Client: The site centres on a phenylalanine in a strand of the type III secretion system SseB-like protein from Salana multivorans.

The target is: MSTGPSVPHDHDEIDDGAEELTPAEELALQAAWQDAFRLEDWIFIARGVGDQVTPLAFETPEGGVIAVFTSKELALEFGLAIGLPEEEAGFQLAIPRTSCVEWLLQFVDDGVSAAVLDPGTTDAAVMLAALPHVEQLALAAADDAPGEGATGEES

My starting minibinder is: SFPRFRGALLEAVLAMADEPLSEEEIYRRKINFLRYQLRRRGARDPEAAEAIRREIAEVERRYRQ

Computed backbone of the complex, before any changes:
């Protein structure tokens, strides 16, 4: 017996005109975030002055999105590509990776819902609320999680 | 689980302007950002490169009409 209509709109495969990620793309995004959790620092383009410096973020219909960069060079190139002057694109924060999840979660109260890793290059996005889980998965993979290149590795 | 932000990112980048942009400046920023994406992403993903080239051509077509 059916438990109700399957789709209130037209089709299950019709989301909003945006393309679904393929399985390969999902794996690439997952791997990109796992690699990000191996870095010592995450890079942000700094916006604002004085005590009110915040990371560059974009407004979308789903909320704000913070840009996270895996290198200073990618941050600089992206900032220039979006039209920031060189001095602004080079004004950057390097925040220890171990502090980033807690720091980024503070922006949820400001209407930021997601972070995007290396926008324009990788474009790997994650909901801020999911970052603690993604961090746990990355740490488990580094500690020889079952089935992950762990055979015979003890360290 | 991972959302796609590619289209939303371009529109959000354009909305960052402090002042209203002319149609020419909007066009220039769209093309510049798409070329950046092509340079960075296209080296790793030929299908993405082709899609980005098509989008550049479409933006150019719309602007010149």
């Amino acid at each position: 017996m059916s438990t109700g209509p399957s789709v209130p709109h037209d089709h299950d495969e019709i989301d909003d005109g945006a393309e679904e990620l393929t399985p390969a793309e999902e794996l690439a995004l997952q791997a990109a975030w796992q690699d990000a959790f191996r870095l010592e620092d995450w890079i942000f383009i700094a916006r604002g002055v004085g005590d009110q410096v915040t990371p560059l973020a974009f407004e979308t219909p789903e909320g704000g999105v913070i840009a996270v960069f895996t290198s200073k060079e990618l941050a600089l190139e992206f900032g220039l590509a979006i039209g920031l002057p060189e001095e602004e694109a080079g004004f950057q924060l390097a925040i220890p990776r171990t502090s980033c999840v807690e720091w980024l979660l503070q922006f949820v109260d400001d209407g930021v819902s997601a972070a995007v890793l290396d926008p324009g290059t990788t474009d790997a996005a994650v909901m801020l609320a999911a970052l603690p889980h993604v961090e746990q998965l990355a740490l488990a993979a580094a500690d020889d999680a079952p089935g992950e290149g762990a055979t015979g590795e003890e360290s | 689980s991972f959302p796609r932000f590619r289209g939303a990112l371009l529109e959000a980048v354009l909305a960052m302007a402090d002042e209203p942009l002319s149609e020419e400046e909007i066009y220039r920023r769209k093309i510049n950002f798409l070329r950046y994406q092509l340079r960075r992403r296209g080296a790793r993903d030929p299908e993405a490169a082709e899609a980005i080239r098509r989008e550049i051509a479409e933006v150019e077509r719309r602007y010149r009409q």

Consultant: Every structure and effect on binding here is computed, not measured. Each candidate alters the best design so far, which we call the template.

Client: With R39->F and R40->F in helix 2, is binding tightened or loosened?

Consultant: Greatly loosened, by the look of the prediction. R39 only grazes target E77, but R40 forms a salt bridge with it and hydrogen-bonds to target T121. Phenylalanine can do neither, which may explain why the candidate cannot be placed reliably.

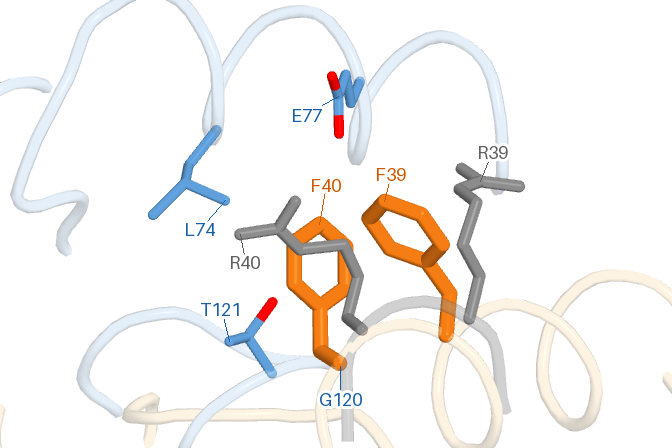
R40->F and R39->F are overlaid on the template's pose near target E77 and T121, with old side chains gray, new ones orange and target residues blue. Each close-up shows one of several predicted models, with close polar atoms joined by dashes; a bond that most other predictions lack is treated as absent in the text.

Client: Would V13->I in helix 1, with Q37->L and R41->Y in helix 2, be a step backward?

Consultant: Yes, predicted binding worsens sharply, with no dependable pose. In the template, V13 touches target F58 and I82, Q37 meets target G120, and R41 pairs with target D123. Losing that charge pair is one possible cause.

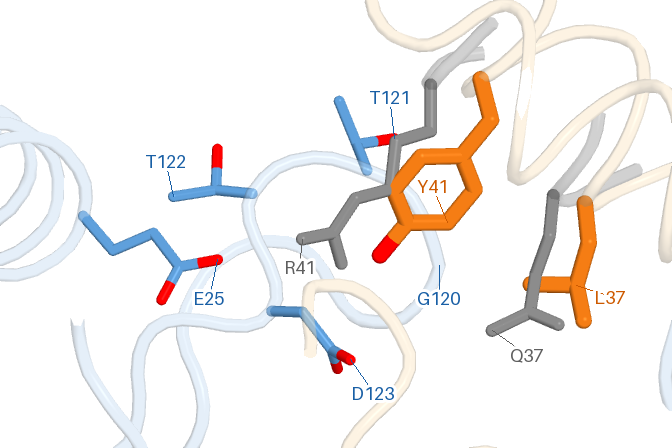
R41->Y and Q37->L are shown near target G120 and D123.

Client: Is binding worse or better with A8->M in helix 1 and N32->S in helix 2?

Consultant: Better, as modelled, so this becomes the template. Methionine rests against target T60 as alanine does, and serine keeps the hydrogen bond to target A81's backbone. These unchanged partners leave the gain unexplained.

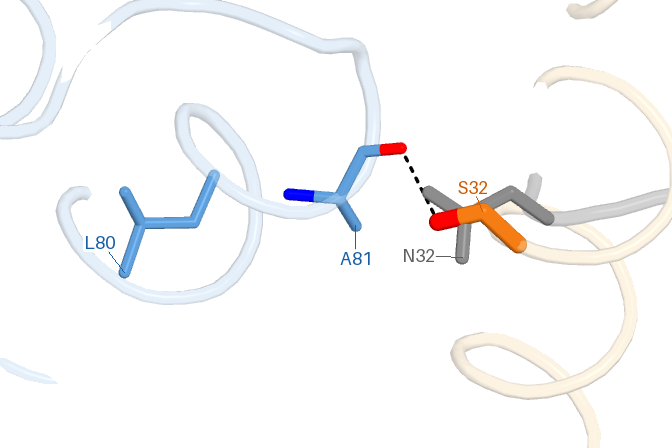
N32->S is shown beside target L80 and A81.

Client: Do R6->D in helix 1 and Q37->L tighten or loosen binding?

Consultant: They loosen it greatly in the prediction, leaving the placement uncertain. R6 lies against target D123, which could repel an aspartate. Leucine also removes a polar group beside target G120, so either change could be responsible.

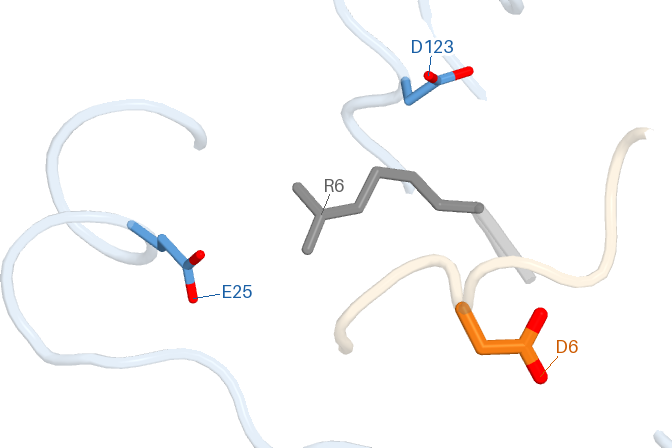
R6->D is overlaid on the template's pose near target E25 and D123.

Client: Would V13->I with Q37->S set the binder back?

Consultant: No, it is a predicted step forward, and both are kept. Isoleucine reaches target F58 as well as I82, while serine adds a hydrogen bond to target G120's backbone. The binder shifts, so R41 gains a bond to target T122's backbone and R40 loses its bond to target T121. A short polar side chain seems to suit this target loop, though neither change is tested alone.

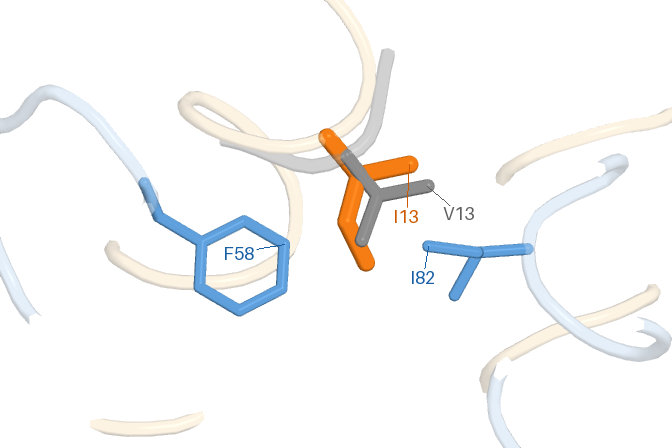
V13->I is shown with target F58 and I82.

Client: Is binding worse or better with F5->L in helix 1 and A17->P in the following loop?

Consultant: Better, as computed, and both join the template. Position 5 trades contact with target V116 for D123, while position 17 has no lasting contact. Leucine may fit more easily, or proline may stiffen the loop.

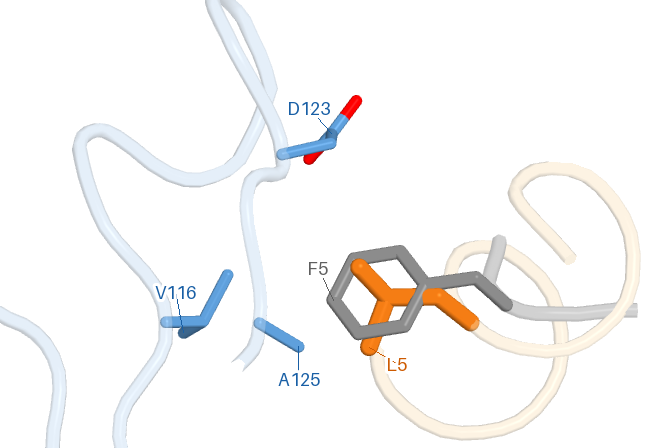
F5->L is shown near target V116, D123 and A125.

Client: With L5->Y and R40->V, is binding tightened or loosened?

Consultant: Much loosened, the prediction suggests. Valine still touches target T121 but loses the salt bridge to E77, and tyrosine meets target A125 instead of D123. The binder shifts, and its Y36 loses a hydrogen bond to target T121. The missing polar links plausibly contribute.

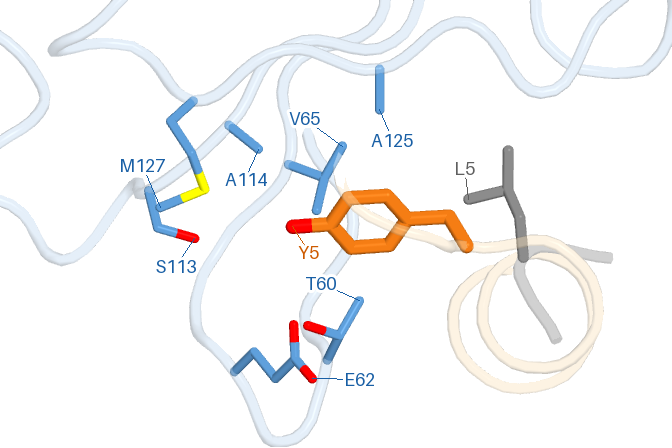
L5->Y is shown near target V65, A125 and M127.

Client: Would Y36->I and R41->T, both in helix 2, be a step backward?

Consultant: Yes, a large predicted one, with no trustworthy pose. Y36 lies against target E77, F78, A81 and G120 and bonds to T121, while R41 engages target T121 through D123. The shorter replacements probably cannot span those contacts.

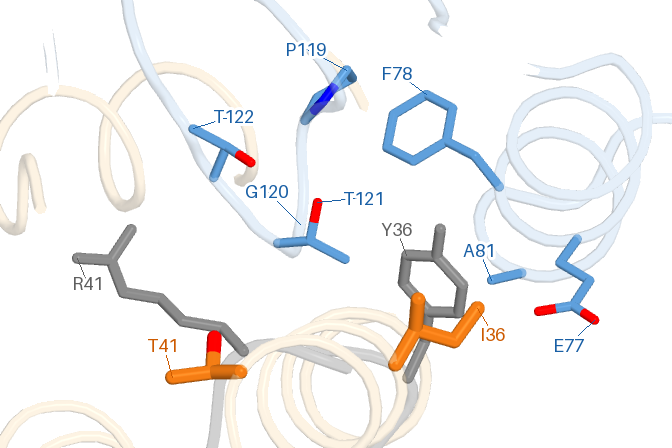
Y36->I and R41->T are shown near target F78, T121 and T122.

Client: Is binding worse or better with P3->A, Y27->F and R64->G, one in each helix?

Consultant: Better in the model, and all are carried forward. None holds a contact with the target before or after. Binder F2 picks up target L21 and L29, although binder E47 nears the like-charged target E25. Any benefit looks indirect.

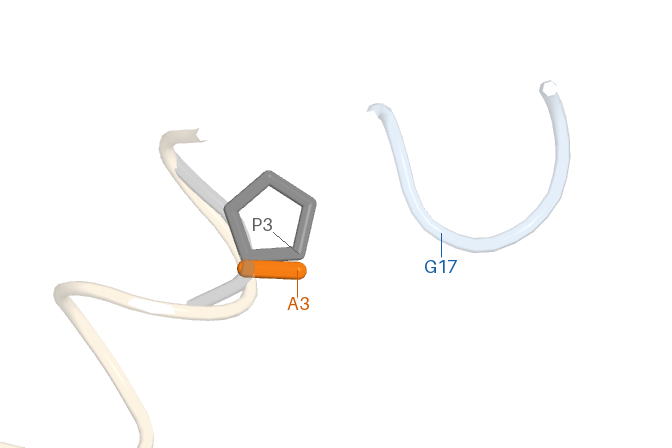
P3->A is shown with target G17.

Client: Do R4->A and L9->W in helix 1, plus Y36->N, tighten or loosen binding?

Consultant: Predicted binding loosens greatly, and the placement is unreliable. The changes remove R4's salt bridge to target E62, add bulk where L9 meets target F58, and take away Y36's ring. Their effects cannot be separated here.

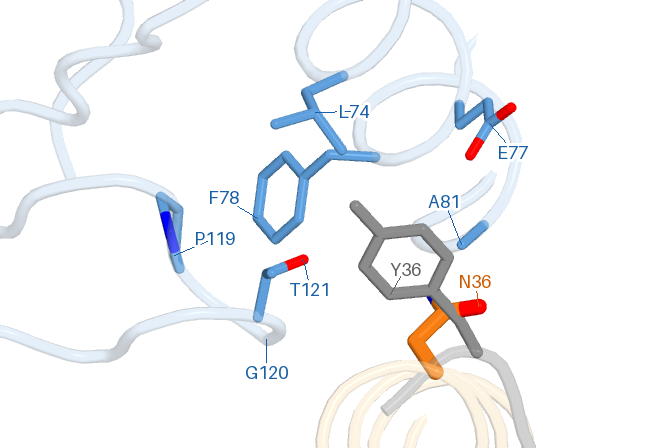
Y36->N is overlaid on the template's pose near target E77, F78 and T121.

Client: Would A12->R in helix 1 with R40->A be a setback?

Consultant: Yes, modelled binding is far worse, with no clear pose. Arginine may crowd the spot where A12 meets target F58, and alanine cannot replace R40's salt bridge to target E77.

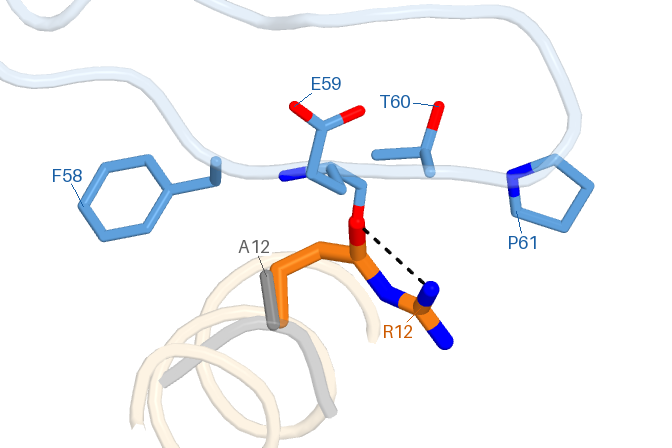
A12->R is shown beside target F58, E59 and T60.

Client: Is binding worse or better with K30->A in helix 2 and A51->S and E55->D in helix 3?

Consultant: Better, by prediction, making this the template. These positions have no stable target partners either way, and binder F33 loses touch with target G120, so the contacts do not explain the gain.

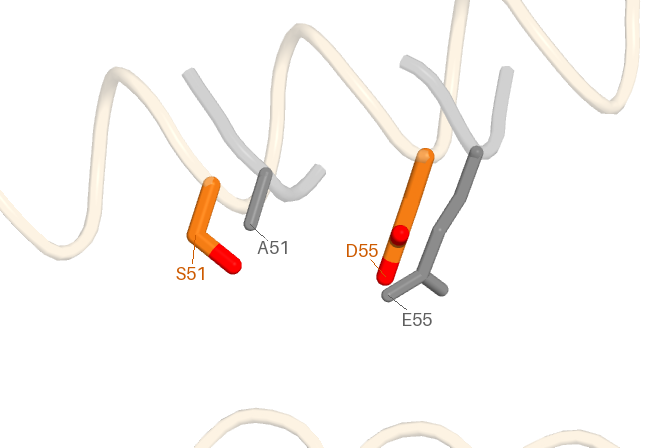
E55->D and A51->S are shown with no target residue close enough to draw.

Client: With L5->W, L21->E in a loop and R29->E in helix 2, is binding tightened or loosened?

Consultant: Greatly loosened, as modelled. Tryptophan meets target A125 instead of D123, as tyrosine does. Position 21 stays out of contact, and position 29 only skims target A81 and I82. A bulky ring at position 5 may fit poorly, though the added negative charges could also hurt against this acidic target.

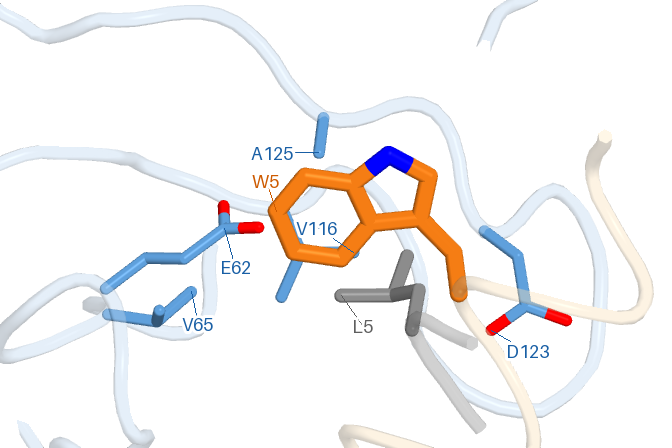
L5->W is shown near target V116, D123 and A125.

Client: Would L21->W, with F33->A and Y36->F in helix 2, be a step backward?

Consultant: Yes, expected binding falls steeply, and no pose is convincing. L21 has no regular partner, but F33 rests on target F78 and Y36 bonds to target T121. Removing the former's ring and the latter's hydroxyl probably weakens this patch.

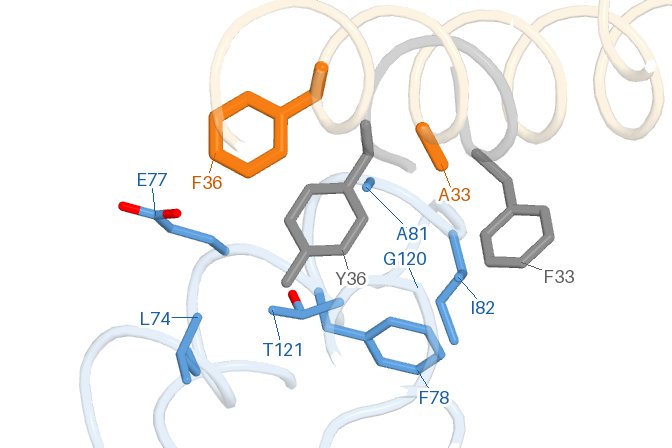
Y36->F and F33->A are overlaid on the template's pose near target F78 and T121.

Client: Is binding worse or better with R4->A and G7->R in helix 1?

Consultant: Neither; the prediction is about unchanged, so the template stays. The salt bridge to target E62 disappears, and R7 finds no lasting partner. That bridge looks dispensable, pointing to L9->W or Y36->N in the earlier candidate containing R4->A.

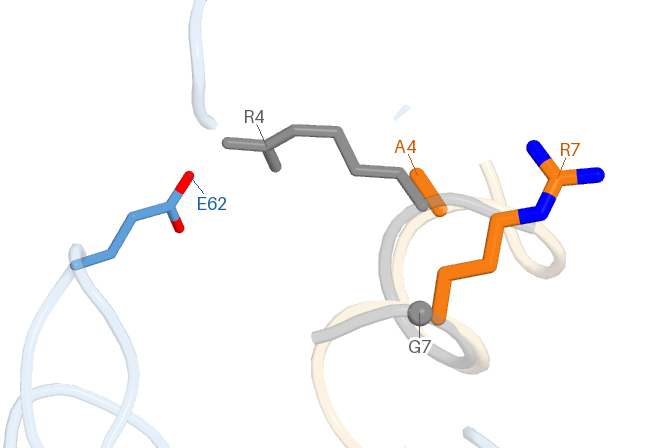
R4->A and G7->R are shown with target E62.

Client: Does R41->K, with E47->F and R62->D in helix 3, tighten or loosen binding?

Consultant: Seemingly neither, as computed, so none is kept. Lysine retains target T121 and the backbone bond to T122, but not the salt bridge to D123. Binder R44 also loses its bond to target T121, while the helix 3 positions stay out of contact. The bridge appears nonessential here.

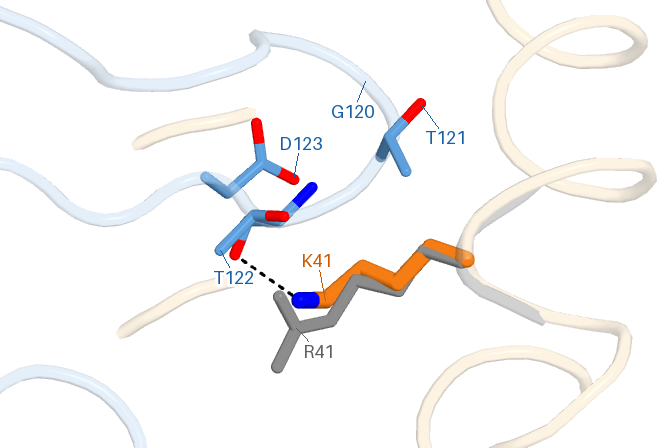
R41->K is shown beside target T121, T122 and D123.

Client: Would S32->N with Y36->F set the binder back?

Consultant: Yes, predicted binding worsens. Phenylalanine keeps the ring's contacts but loses the hydrogen bond to target T121, and asparagine now only brushes target A81. Either lost bond could account for the decline.

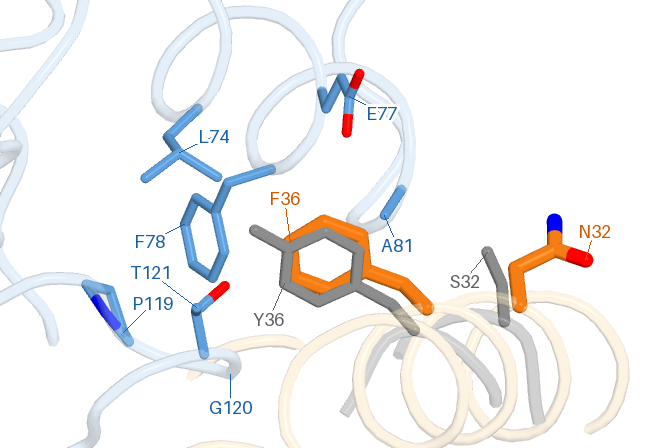
Y36->F and S32->N are shown near target F78, A81 and T121.

Client: Is binding worse or better with M16->L in helix 1 and F27->Y?

Consultant: Neither, in the model, and the template stands. Position 16 swaps target I82 for L56, apparently an even hydrophobic trade, and position 27 remains outside the interface.

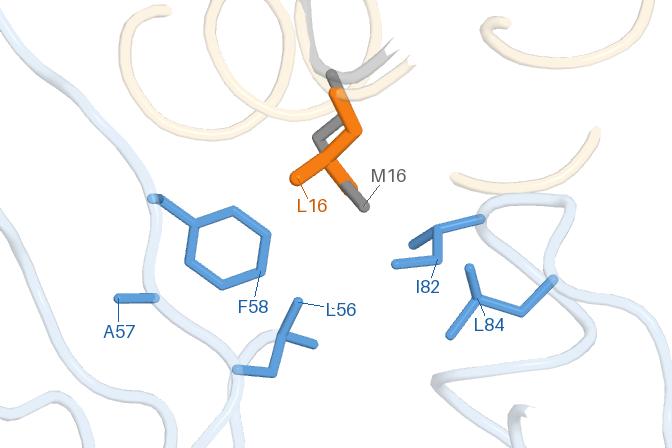
M16->L is shown near target L56, F58 and I82.

Client: With F2->K and A12->V in helix 1, is binding tightened or loosened?

Consultant: Much loosened, by prediction. Lysine loses F2's contact with target D123. Valine touches target E59 as well as F58, while binder I13 loses its hold on that ring. Crowding is plausible, but losing F2 may matter too.

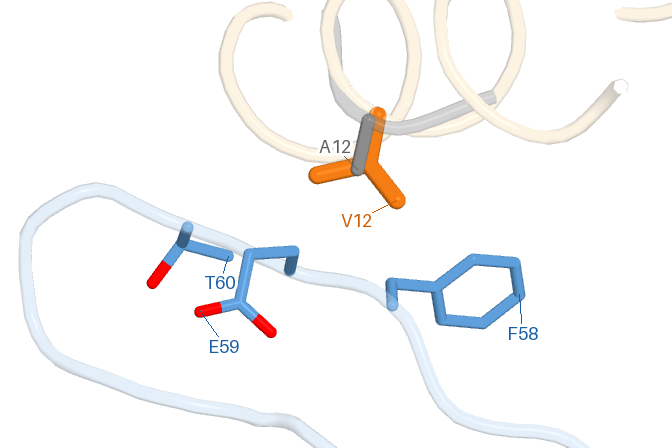
A12->V is shown beside target F58, E59 and T60.

Client: Which design is best overall?

Consultant: The template completed by K30->A, A51->S and E55->D. It is predicted to bind far better than the start, with a confidently modelled interface.

Its sequence is: SFARLRGMLLEAILAMPDEPLSEEEIFRRAISFLRYSLRRRGARDPEAAESIRRDIAEVERRYGQ

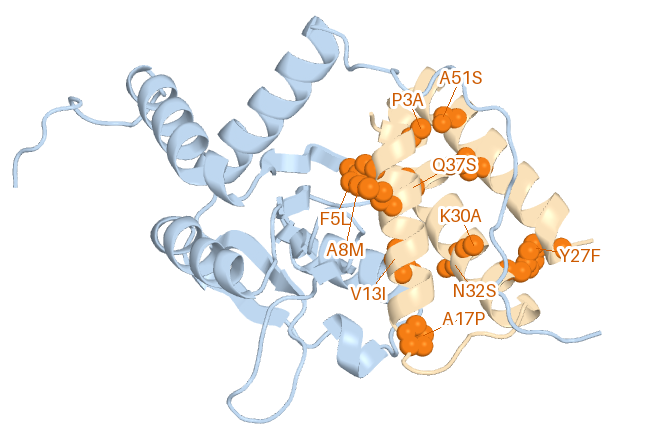
The final complex shows the target in pale blue, the binder in pale orange and side chains differing from the start as orange spheres.

Client: What does this target want from a binder?

Consultant: The changes come in groups, so single-position preferences are inferences. On binder helix 1, the predictions favor hydrophobic L9, a small A12 and I13 against target F58, with methionine or leucine at 16, alongside F2, L5 and M8.

On helix 2, they favor F33 and Y36 against target F78, with the tyrosine hydroxyl reaching target T121. Serines at 32 and 37 bond to the target backbone, R40 pairs with target E77, and position 41 takes a long positive side chain.

They argue against large rings at binder position 5, extra bulk at 9 or 12, acid at 6, leucine at 37, and replacing F2, F33, Y36 or R40.